# Reading an antibody interface on a DUF3024 protein

The target, a DUF3024 domain-containing protein from Alphaproteobacteria: MYDLRMLYDETVARIEAFDDANGGGVGSYKNKGSCHLYLLETEAPIARLKPTGNGDEVRLGYWSHRRKWEDIDDMGGVVMPLDDALEFIANEAIFWTWT

The starting antibody Fv, heavy and light chains: VH: QVQLQESGPGLVKPSETLSLTCAVSGYSSLKGVVFGWIRQPPGKGLEWIGSIIANGNTYYNPSLKSRVTISVDTSKNQFSLKLSSVTAADTAVYYCAGGKIFKPGSLNWGQGTLVTVSS VL: QSVLTQPPSVSAAPGQKVTISCSGSSSKVNLPSVSWYQQLPGTAPKKLIYDVKYRPSGIPDRFSGSKSGTSATLGITGLQTGDEADYYCGTLDSNKNLVFGGGTKLEIK

The predicted pose of the binder on its target:
Amino acid sequence: MYDLRMLYDETVARIEAFDDANGGGVGSYKNKGSCHLYLLETEAPIARLKPTGNGDEVRLGYWSHRRKWEDIDDMGGVVMPLDDALEFIANEAIFWTWT
Amino acid sequence: QVQLQESGPGLVKPSETLSLTCAVSGYSSLKGVVFGWIRQPPGKGLEWIGSIIANGNTYYNPSLKSRVTISVDTSKNQFSLKLSSVTAADTAVYYCAGGKIFKPGSLNWGQGTLVTVSS
Amino acid sequence: QSVLTQPPSVSAAPGQKVTISCSGSSSKVNLPSVSWYQQLPGTAPKKLIYDVKYRPSGIPDRFSGSKSGTSATLGITGLQTGDEADYYCGTLDSNKNLVFGGGTKLEIK
Repeated sequence: MYDLRMLYDETVARIEAFDDANGGGVGSYKNKGSCHLYLLETEAPIARLKPTGNGDEVRLGYWSHRRKWEDIDDMGGVVMPLDDALEFIANEAIFWTWT
Repeated sequence: QVQLQESGPGLVKPSETLSLTCAVSGYSSLKGVVFGWIRQPPGKGLEWIGSIIANGNTYYNPSLKSRVTISVDTSKNQFSLKLSSVTAADTAVYYCAGGKIFKPGSLNWGQGTLVTVSS
Repeated sequence: QSVLTQPPSVSAAPGQKVTISCSGSSSKVNLPSVSWYQQLPGTAPKKLIYDVKYRPSGIPDRFSGSKSGTSATLGITGLQTGDEADYYCGTLDSNKNLVFGGGTKLEIK
């Protein structure tokens, strides 16, 4: 008998909690191990968070003018703990370009 | 135009700390830029050391992480490298570099500075 | 740690074409975002290709990139004597760390 709570993604839950604390309106979904953020009202893409496997670190990705998700790969990219990544996304205007 | 320039002592004694500064100019803002350090031992290949963004968040090469600190001072448009407990194996040309996070292919390199670890 | 394997050297005549390979040495390396760098003698590296196949502004189209499986390829056509340099590939390994290949010296003969 497996515990159904083990099936919920803690990362998605933390994203939802952060969003609720900051006014709401951001959805998230997982695809191929990454969490994708989007605006609930318009479905516009915001950011992609790719877990590194080390604790709660995530690698940031963005929706580009080429209409695809892109990794930041220069200098090893931009990697930070999940809450720091959410704060960074909230404060960087380019993540909101498509909204 | 973007320029990055490394500075610091060219000679460091074993067991001491290698310390370098990168002066940055030509970006209208340091926000949205990832900065970092790469080194190249003489006659050898490139090794990534780590990166930093303007808010101070860092990401380090695991093979060096225990000895590396990268810092940024946005008021001076500078970022730095400290590598502790150096040995002769840390002798290399050290490059600083920066690229706009949302503009892939915009990576700019400094000219590099040789740091020799010798008694 | 992952190791990227490049041939130590390649050579060709002016005007001809070469390819330079970059292969993961482990089944864990999938080359998700390959970049290529040119290092002319005595200079810092310069990015030639990012994200497998895209050229930064100012890089001529005789430089090209591709990927198949765990191997990436830099192609250089219309070789010029000024192309004589060391060429490095770079990517994220299975642990998401930036790693570089050992480099390939291109000789124009």

Numbering is sequential along each chain, and residues not labelled heavy or light belong to the target. The site centres on a loop running from Ile72 to Val78. Its Met75 nestles among heavy Val34, Ile38, Trp48, Ala97 and Leu107 and light Leu98, while Asp74 forms a salt bridge with light Lys47. The heavy chain also covers a hydrophobic patch that includes Phe88, Ile94 and Phe95, and the light chain meets Arg59, Arg66 and Lys68.

Every structure and binding change here is computed by a model, not measured. Each mutant is built from the best design so far, called the reference, and compared with it.

## CDR-H2, CDR-L3 and their neighbours

Does heavy N57D damage binding to the target?

Prediction: It does; binding suffers badly. Heavy Asn57, in CDR-H2, rests against Met80, and with aspartate the model cannot place the antibody reliably. The shape hardly changes, so the likely trouble is a negative charge beside a greasy methionine.

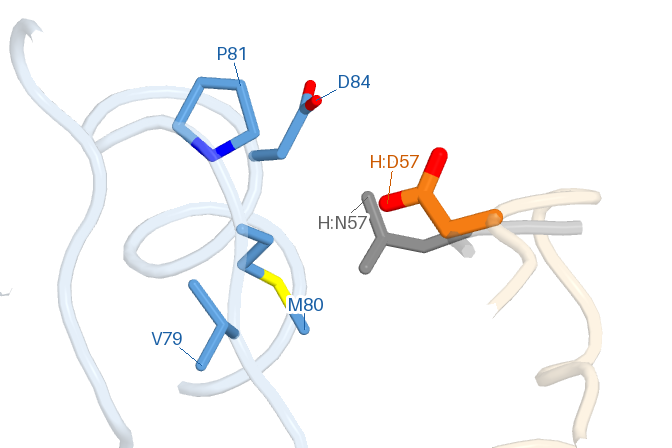
Heavy N57D near Val79, Met80 and Asp84, with the old side chain gray, the new one orange and the target's residues blue. Each close-up shows one of several predicted models, with close polar atoms joined by dashes; the text follows the consensus of the predictions, so the two can differ.

Is the interaction likely to be reinforced by light L92Y?

Prediction: No, it is likely to be severely undermined. Light Leu92, in CDR-L3, leans on Arg59. Tyrosine brings a larger ring and a hydroxyl, but this mutant yields no dependable complex, so no new contacts can tell us why.

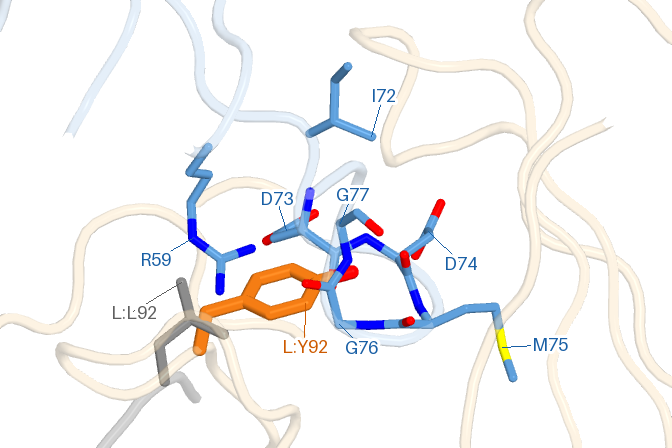
Light L92Y, overlaid on the reference pose, near Arg59 and the Ile72 to Gly77 loop.

Would heavy P104L, light S33G and light L92V together make the binder better?

Prediction: Probably not; it looks far worse, and its placement is uncertain. Heavy Pro104 only grazes Tyr62 and Glu70, but may stiffen CDR-H3. Glycine cannot make the side-chain hydrogen bond that light Ser33 offers Asp73, and valine has less reach toward Arg59. Any of these could be responsible.

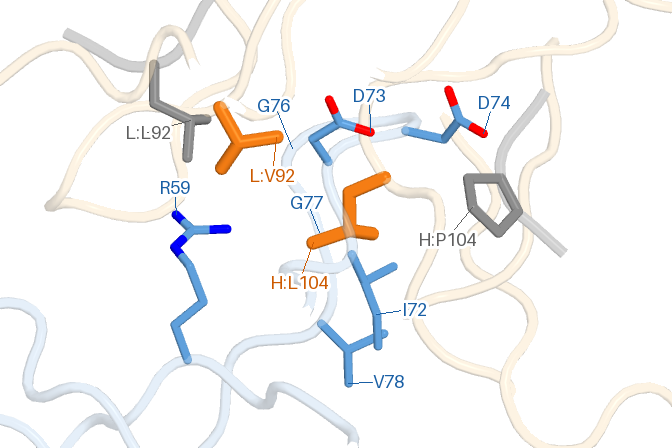
Heavy P104L and light L92V, overlaid on the reference pose, with Arg59, Asp73 and Asp74.

What about heavy N57V, heavy T58S and light D51G: good idea or bad idea?

Prediction: Bad idea; binding drops sharply, and no clear arrangement emerges. The heavy edits alter the contact with Met80 and a glancing one with Val79. In CDR-L2, light Asp51 gives up its salt bridges to Arg66 and Lys68, though its unfavourable approach to Glu70 goes too. We cannot separate these effects.

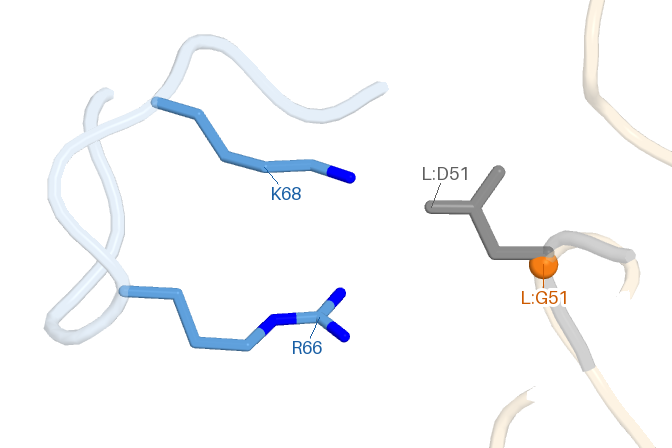
Light D51G, overlaid on the reference pose, beside Arg66 and Lys68.

Does combining heavy Y59N, light D51S and light L92Y damage binding?

Prediction: It doesn't; binding improves greatly, and this mutant becomes the reference. Heavy Asn59 keeps the contact tyrosine had with Val79 and adds a hydrogen bond to its backbone. Light Tyr92 lies against Arg59 and hydrogen-bonds to Lys50 and Asp71. Light Ser51 abandons the salt bridges and the repulsion from Glu70, merely brushing Asp73. Elsewhere, light Tyr54 gains a hydrogen bond to Lys68 and light Ser94 one to Asn54, while heavy Trp48 lets go of Met75 and Gly76.

Recall that light L92Y alone fares badly. Its effect evidently depends on the accompanying edits, so the credit belongs to the combination.

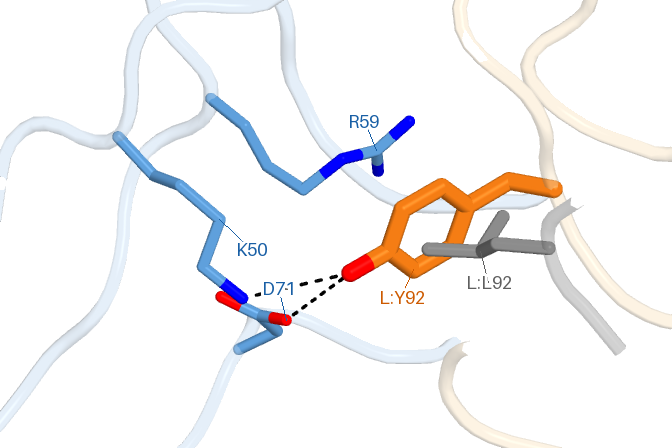
Light L92Y with Lys50, Arg59 and Asp71.

## Around the Met75 loop

Is heavy K100P likely to reinforce the interaction?

Prediction: Yes, it is likely reinforced, and the edit is carried forward. Lysine and proline alike only skim Asp74, so direct contact explains little. Heavy Pro104 now settles against Tyr62, and heavy Val34 leaves Asp74. Proline restricts the backbone and may hold CDR-H3 in a useful shape.

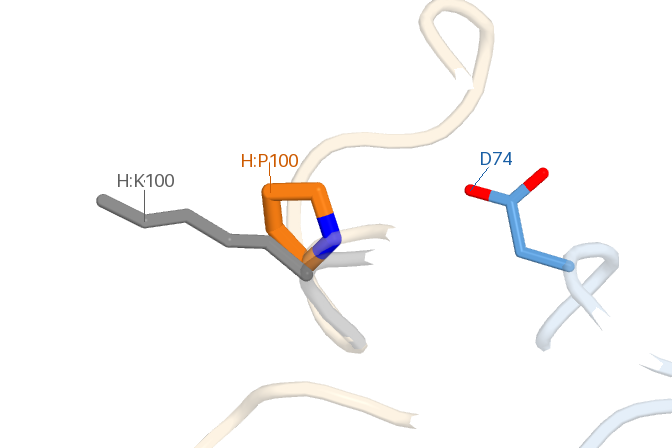
Heavy K100P beside Asp74.

Would light Y92I make the binder better?

Prediction: Probably not; it looks much worse. Isoleucine touches Asp73 and Gly76, but the hydrogen bonds to Lys50 and Asp71 and the contact with Arg59 vanish. Heavy Asn59 also loses Val79, and renewed contacts around Met75 do not compensate. In this setting, tyrosine's reach and hydroxyl appear to matter.

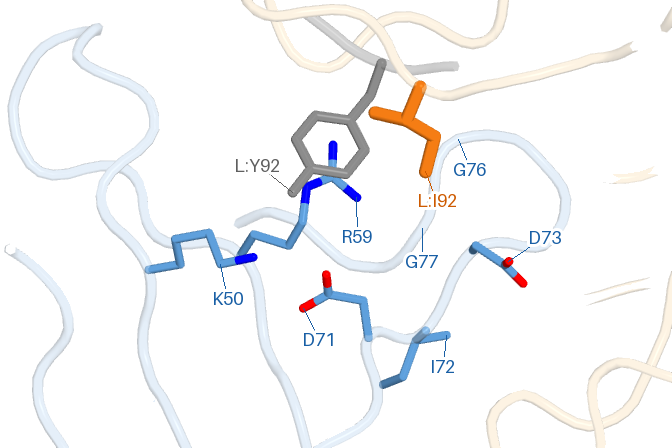
Light Y92I among Lys50, Arg59, Asp71, Asp73 and Gly76.

And light S35Y: good or bad for binding?

Prediction: Bad; binding falls steeply. Light Ser35, in CDR-L1, sits just within reach of Asp73, and the mutant has no trustworthy modelled fit. A faint contact need not mean spare room: the ring may crowd the target's loop.

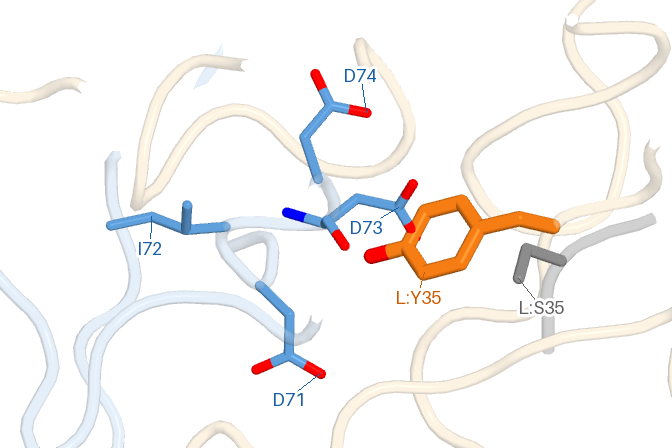
Light S35Y, overlaid on the reference pose, near Asp71, Ile72, Asp73 and Asp74.

Does light N97Y harm binding?

Prediction: It does; binding suffers. Light Asn97, in CDR-L3, lies against Gly76, whereas tyrosine finds no lasting partner. Light Lys96 gains a salt bridge to Glu57, but heavy Asn59 loses its hold on Val79. The larger residue may shift the neighbouring loops at a net cost.

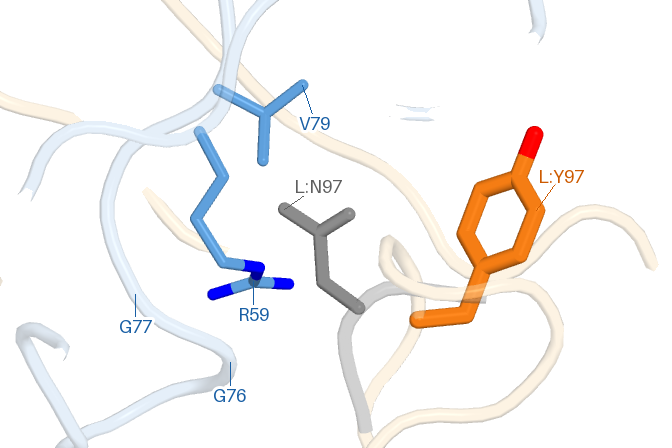
Light N97Y near Arg59, Gly76, Gly77 and Val79.

Is the interaction likely to be strengthened by heavy G99F?

Prediction: No, it is likely to be greatly weakened. Heavy Gly99, in CDR-H3, just grazes Asp74, and with phenylalanine the model settles on no convincing complex. The ring may not fit, or the loop may need glycine's backbone freedom.

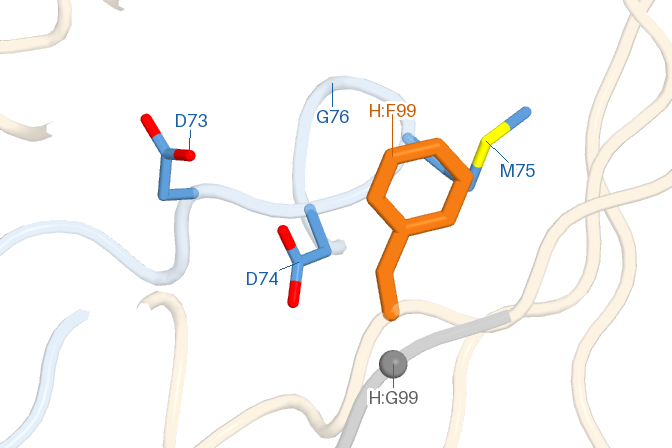
Heavy G99F, overlaid on the reference pose, near Asp73, Asp74 and Met75.

## The rim of the site

Would light S94M improve the binder?

Prediction: Probably not; it looks unchanged, so the reference stays. The hydrogen bond from light Ser94 to Asn54 uses the binder's backbone and survives the swap. Methionine adds contact with Gly53 and Asn54, but covering this small, polar turn seems to earn little.

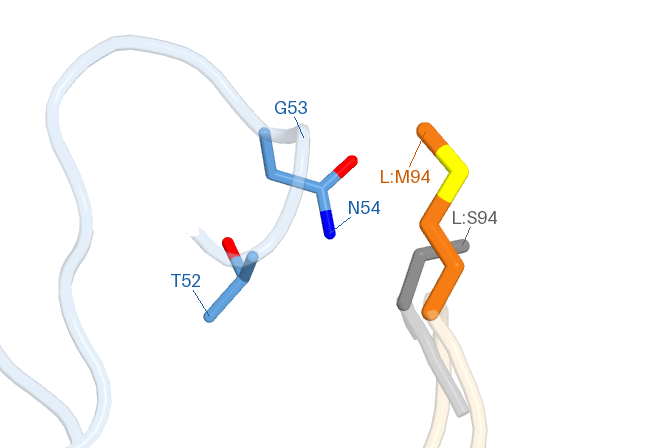
Light S94M beside Thr52, Gly53 and Asn54.

Now heavy N59Q: good idea or bad?

Prediction: Bad idea; binding drops a long way, and the antibody's position becomes doubtful. Heavy Asn59 hydrogen-bonds to the backbone of Val79. Glutamine offers the same amide one carbon farther out, which suggests that length matters as much as chemistry here.

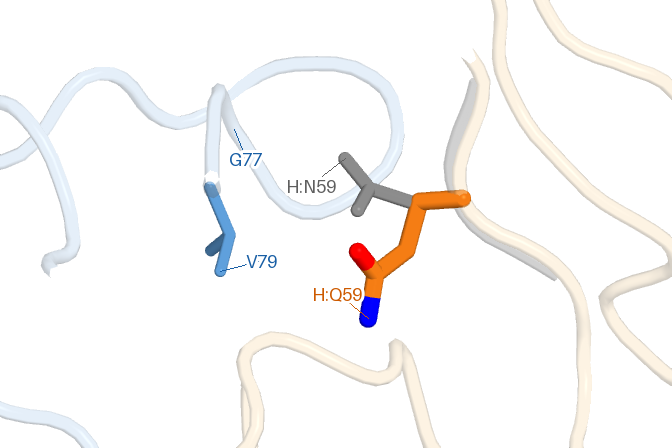
Heavy N59Q, overlaid on the reference pose, near Gly77 and Val79.

Does light Y54Q damage binding?

Prediction: It doesn't; binding is stable, though the edit is not kept. Light Tyr54, in CDR-L2, rests on Arg66 and hydrogen-bonds to Lys68. Glutamine keeps the Arg66 contact and hydrogen-bonds there instead. Light Tyr50 loses its own bond to Arg66, while light Lys53 escapes a like-charge approach to Lys68. These trades seem to cancel.

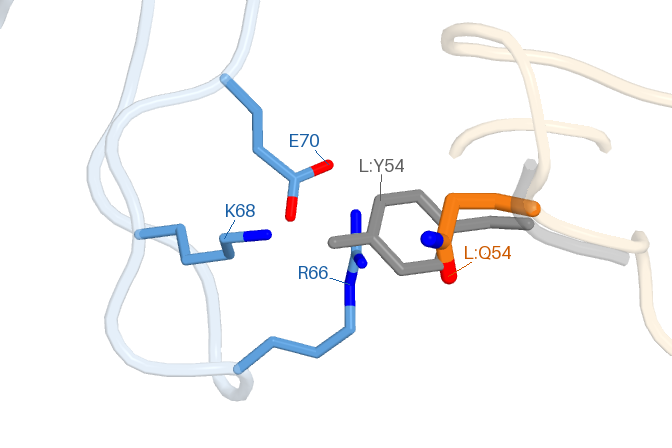
Light Y54Q with Arg66, Lys68 and Glu70.

## The patch around Val78, Met80 and Phe88

Are heavy I53K, light Y50S and light L98F together likely to reinforce the interaction?

Prediction: No, they likely undermine it severely, leaving no credible docking. Heavy Ile53 covers Val78 and Phe88, an awkward place for a charge. Serine is probably too short to replace light Tyr50 against Arg66 and Asp73, and phenylalanine at light 98 could crowd Met75. No single edit can be blamed.

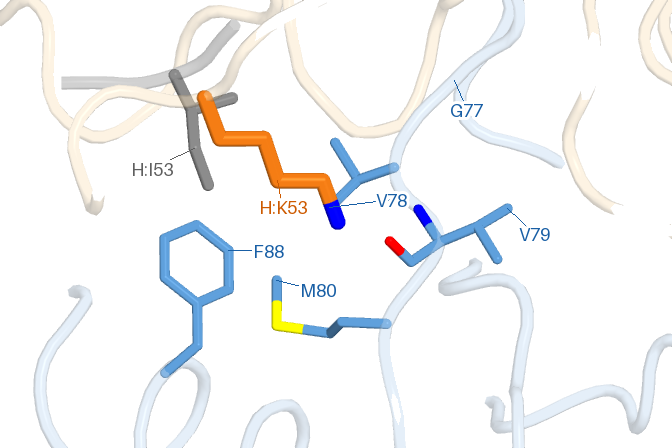
Heavy I53K, overlaid on the reference pose, near Val78, Met80 and Phe88.

Would heavy N57I make the binder better?

Prediction: Probably not; it looks about the same and is not adopted. Isoleucine lies against Met80 just as asparagine does. Since a neutral amide and a hydrocarbon both serve, charge remains a plausible explanation for the aspartate result, although that came on an earlier reference.

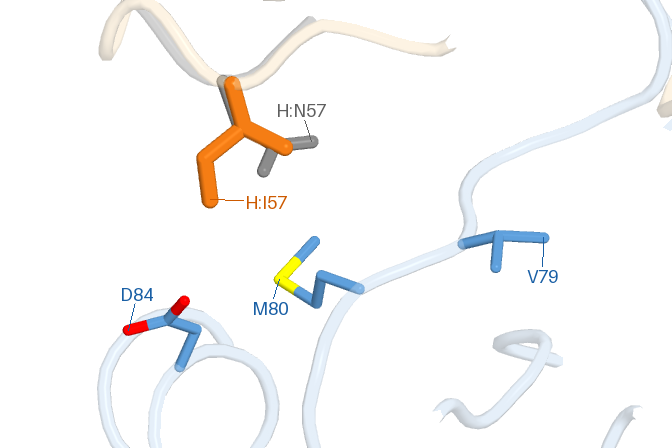
Heavy N57I beside Val79, Met80 and Asp84.

How about heavy I101F: good or bad for binding?

Prediction: Good; affinity rises, and we have a new reference. Heavy Ile101, in CDR-H3, touches Ile72, Val78, Phe88 and Ile94. Phenylalanine keeps the first three and exchanges Ile94 for Glu92, its broad ring probably filling this hydrophobic patch better. Heavy Trp48 also regains Met75, including the backbone hydrogen bond, although heavy Pro104 leaves Tyr62 and light Tyr50 leaves Asp73.

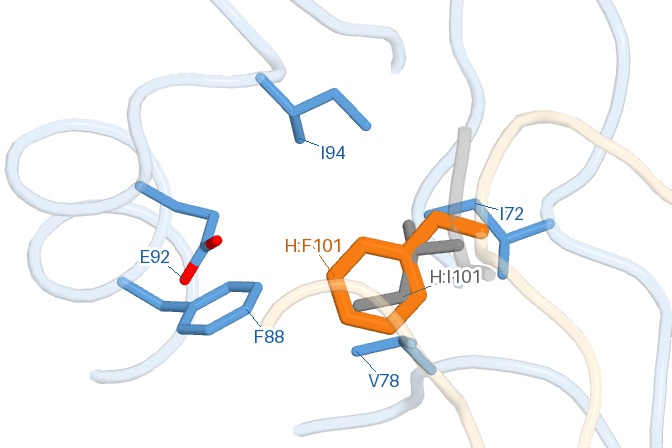
Heavy I101F among Ile72, Val78, Phe88, Glu92 and Ile94.

Does heavy I53Y damage binding?

Prediction: It does; binding suffers heavily, with no reliable structure for the complex. Heavy Ile53 meets Val78 and Phe88, as heavy Phe101 does, yet a ring is unwelcome here. Tyrosine may be too large, or may bury its hydroxyl without a partner.

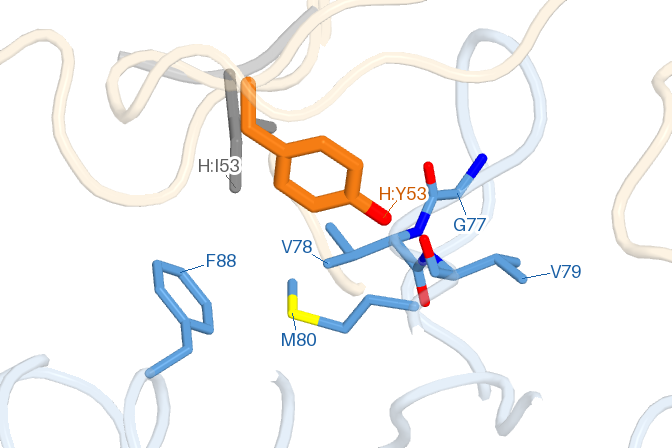
Heavy I53Y, overlaid on the reference pose, near Val78, Met80 and Phe88.

Is the interaction likely to be reinforced by heavy N59F, heavy F101V and light S33D?

Prediction: No, it is likely to be badly undermined, and the model cannot say where the antibody sits. Phenylalanine at heavy 59 has no side-chain group to hydrogen-bond with Val79, valine at heavy 101 would cover less of the patch, and light Asp33 would confront Asp73 with a like charge. All are plausible costs, but none is isolated.

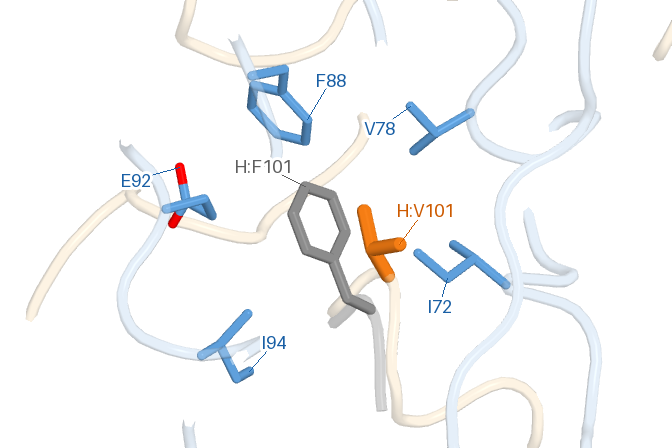
Heavy F101V, overlaid on the reference pose, among Ile72, Val78, Phe88, Glu92 and Ile94.

## What the target wants

The best design carries heavy Y59N, K100P and I101F with light D51S and L92Y. It is predicted to bind far better than the start, through a confidently modelled interface.

Its sequence: VH: QVQLQESGPGLVKPSETLSLTCAVSGYSSLKGVVFGWIRQPPGKGLEWIGSIIANGNTNYNPSLKSRVTISVDTSKNQFSLKLSSVTAADTAVYYCAGGPFFKPGSLNWGQGTLVTVSS VL: QSVLTQPPSVSAAPGQKVTISCSGSSSKVNLPSVSWYQQLPGTAPKKLIYSVKYRPSGIPDRFSGSKSGTSATLGITGLQTGDEADYYCGTYDSNKNLVFGGGTKLEIK

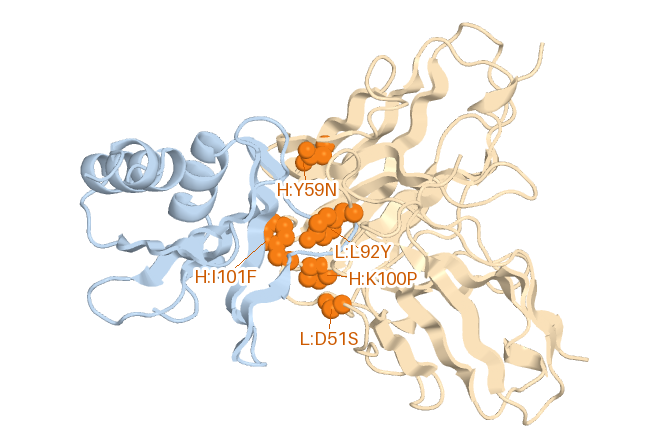
The whole final complex, with the target pale blue, the binder pale orange and side chains that differ from the start as orange spheres.

The predictions favor a largely hydrophobic cradle for Met75, flanked by light Ser33 bonding to Asp73 and light Lys47 pairing with Asp74. Over the patch from Ile72 and Val78 to Phe88 and Phe95, they favor phenylalanines at heavy 101 and 102 and a compact isoleucine at heavy 53, with proline at heavy 100 perhaps shaping CDR-H3.

For polar contacts, they favor a short amide at heavy 59 to meet the Val79 backbone and tyrosine at light 92 to span Lys50, Arg59 and Asp71. These arrive together with light Ser51 and are best kept as a set. Heavy 57, light 54 and light 94 each tolerate a different uncharged side chain without predicted gain.

What the predictions disfavor is a negative charge at heavy 57, extra length on the amide at heavy 59, and aromatic bulk at heavy 53, heavy 99, light 35 or light 97.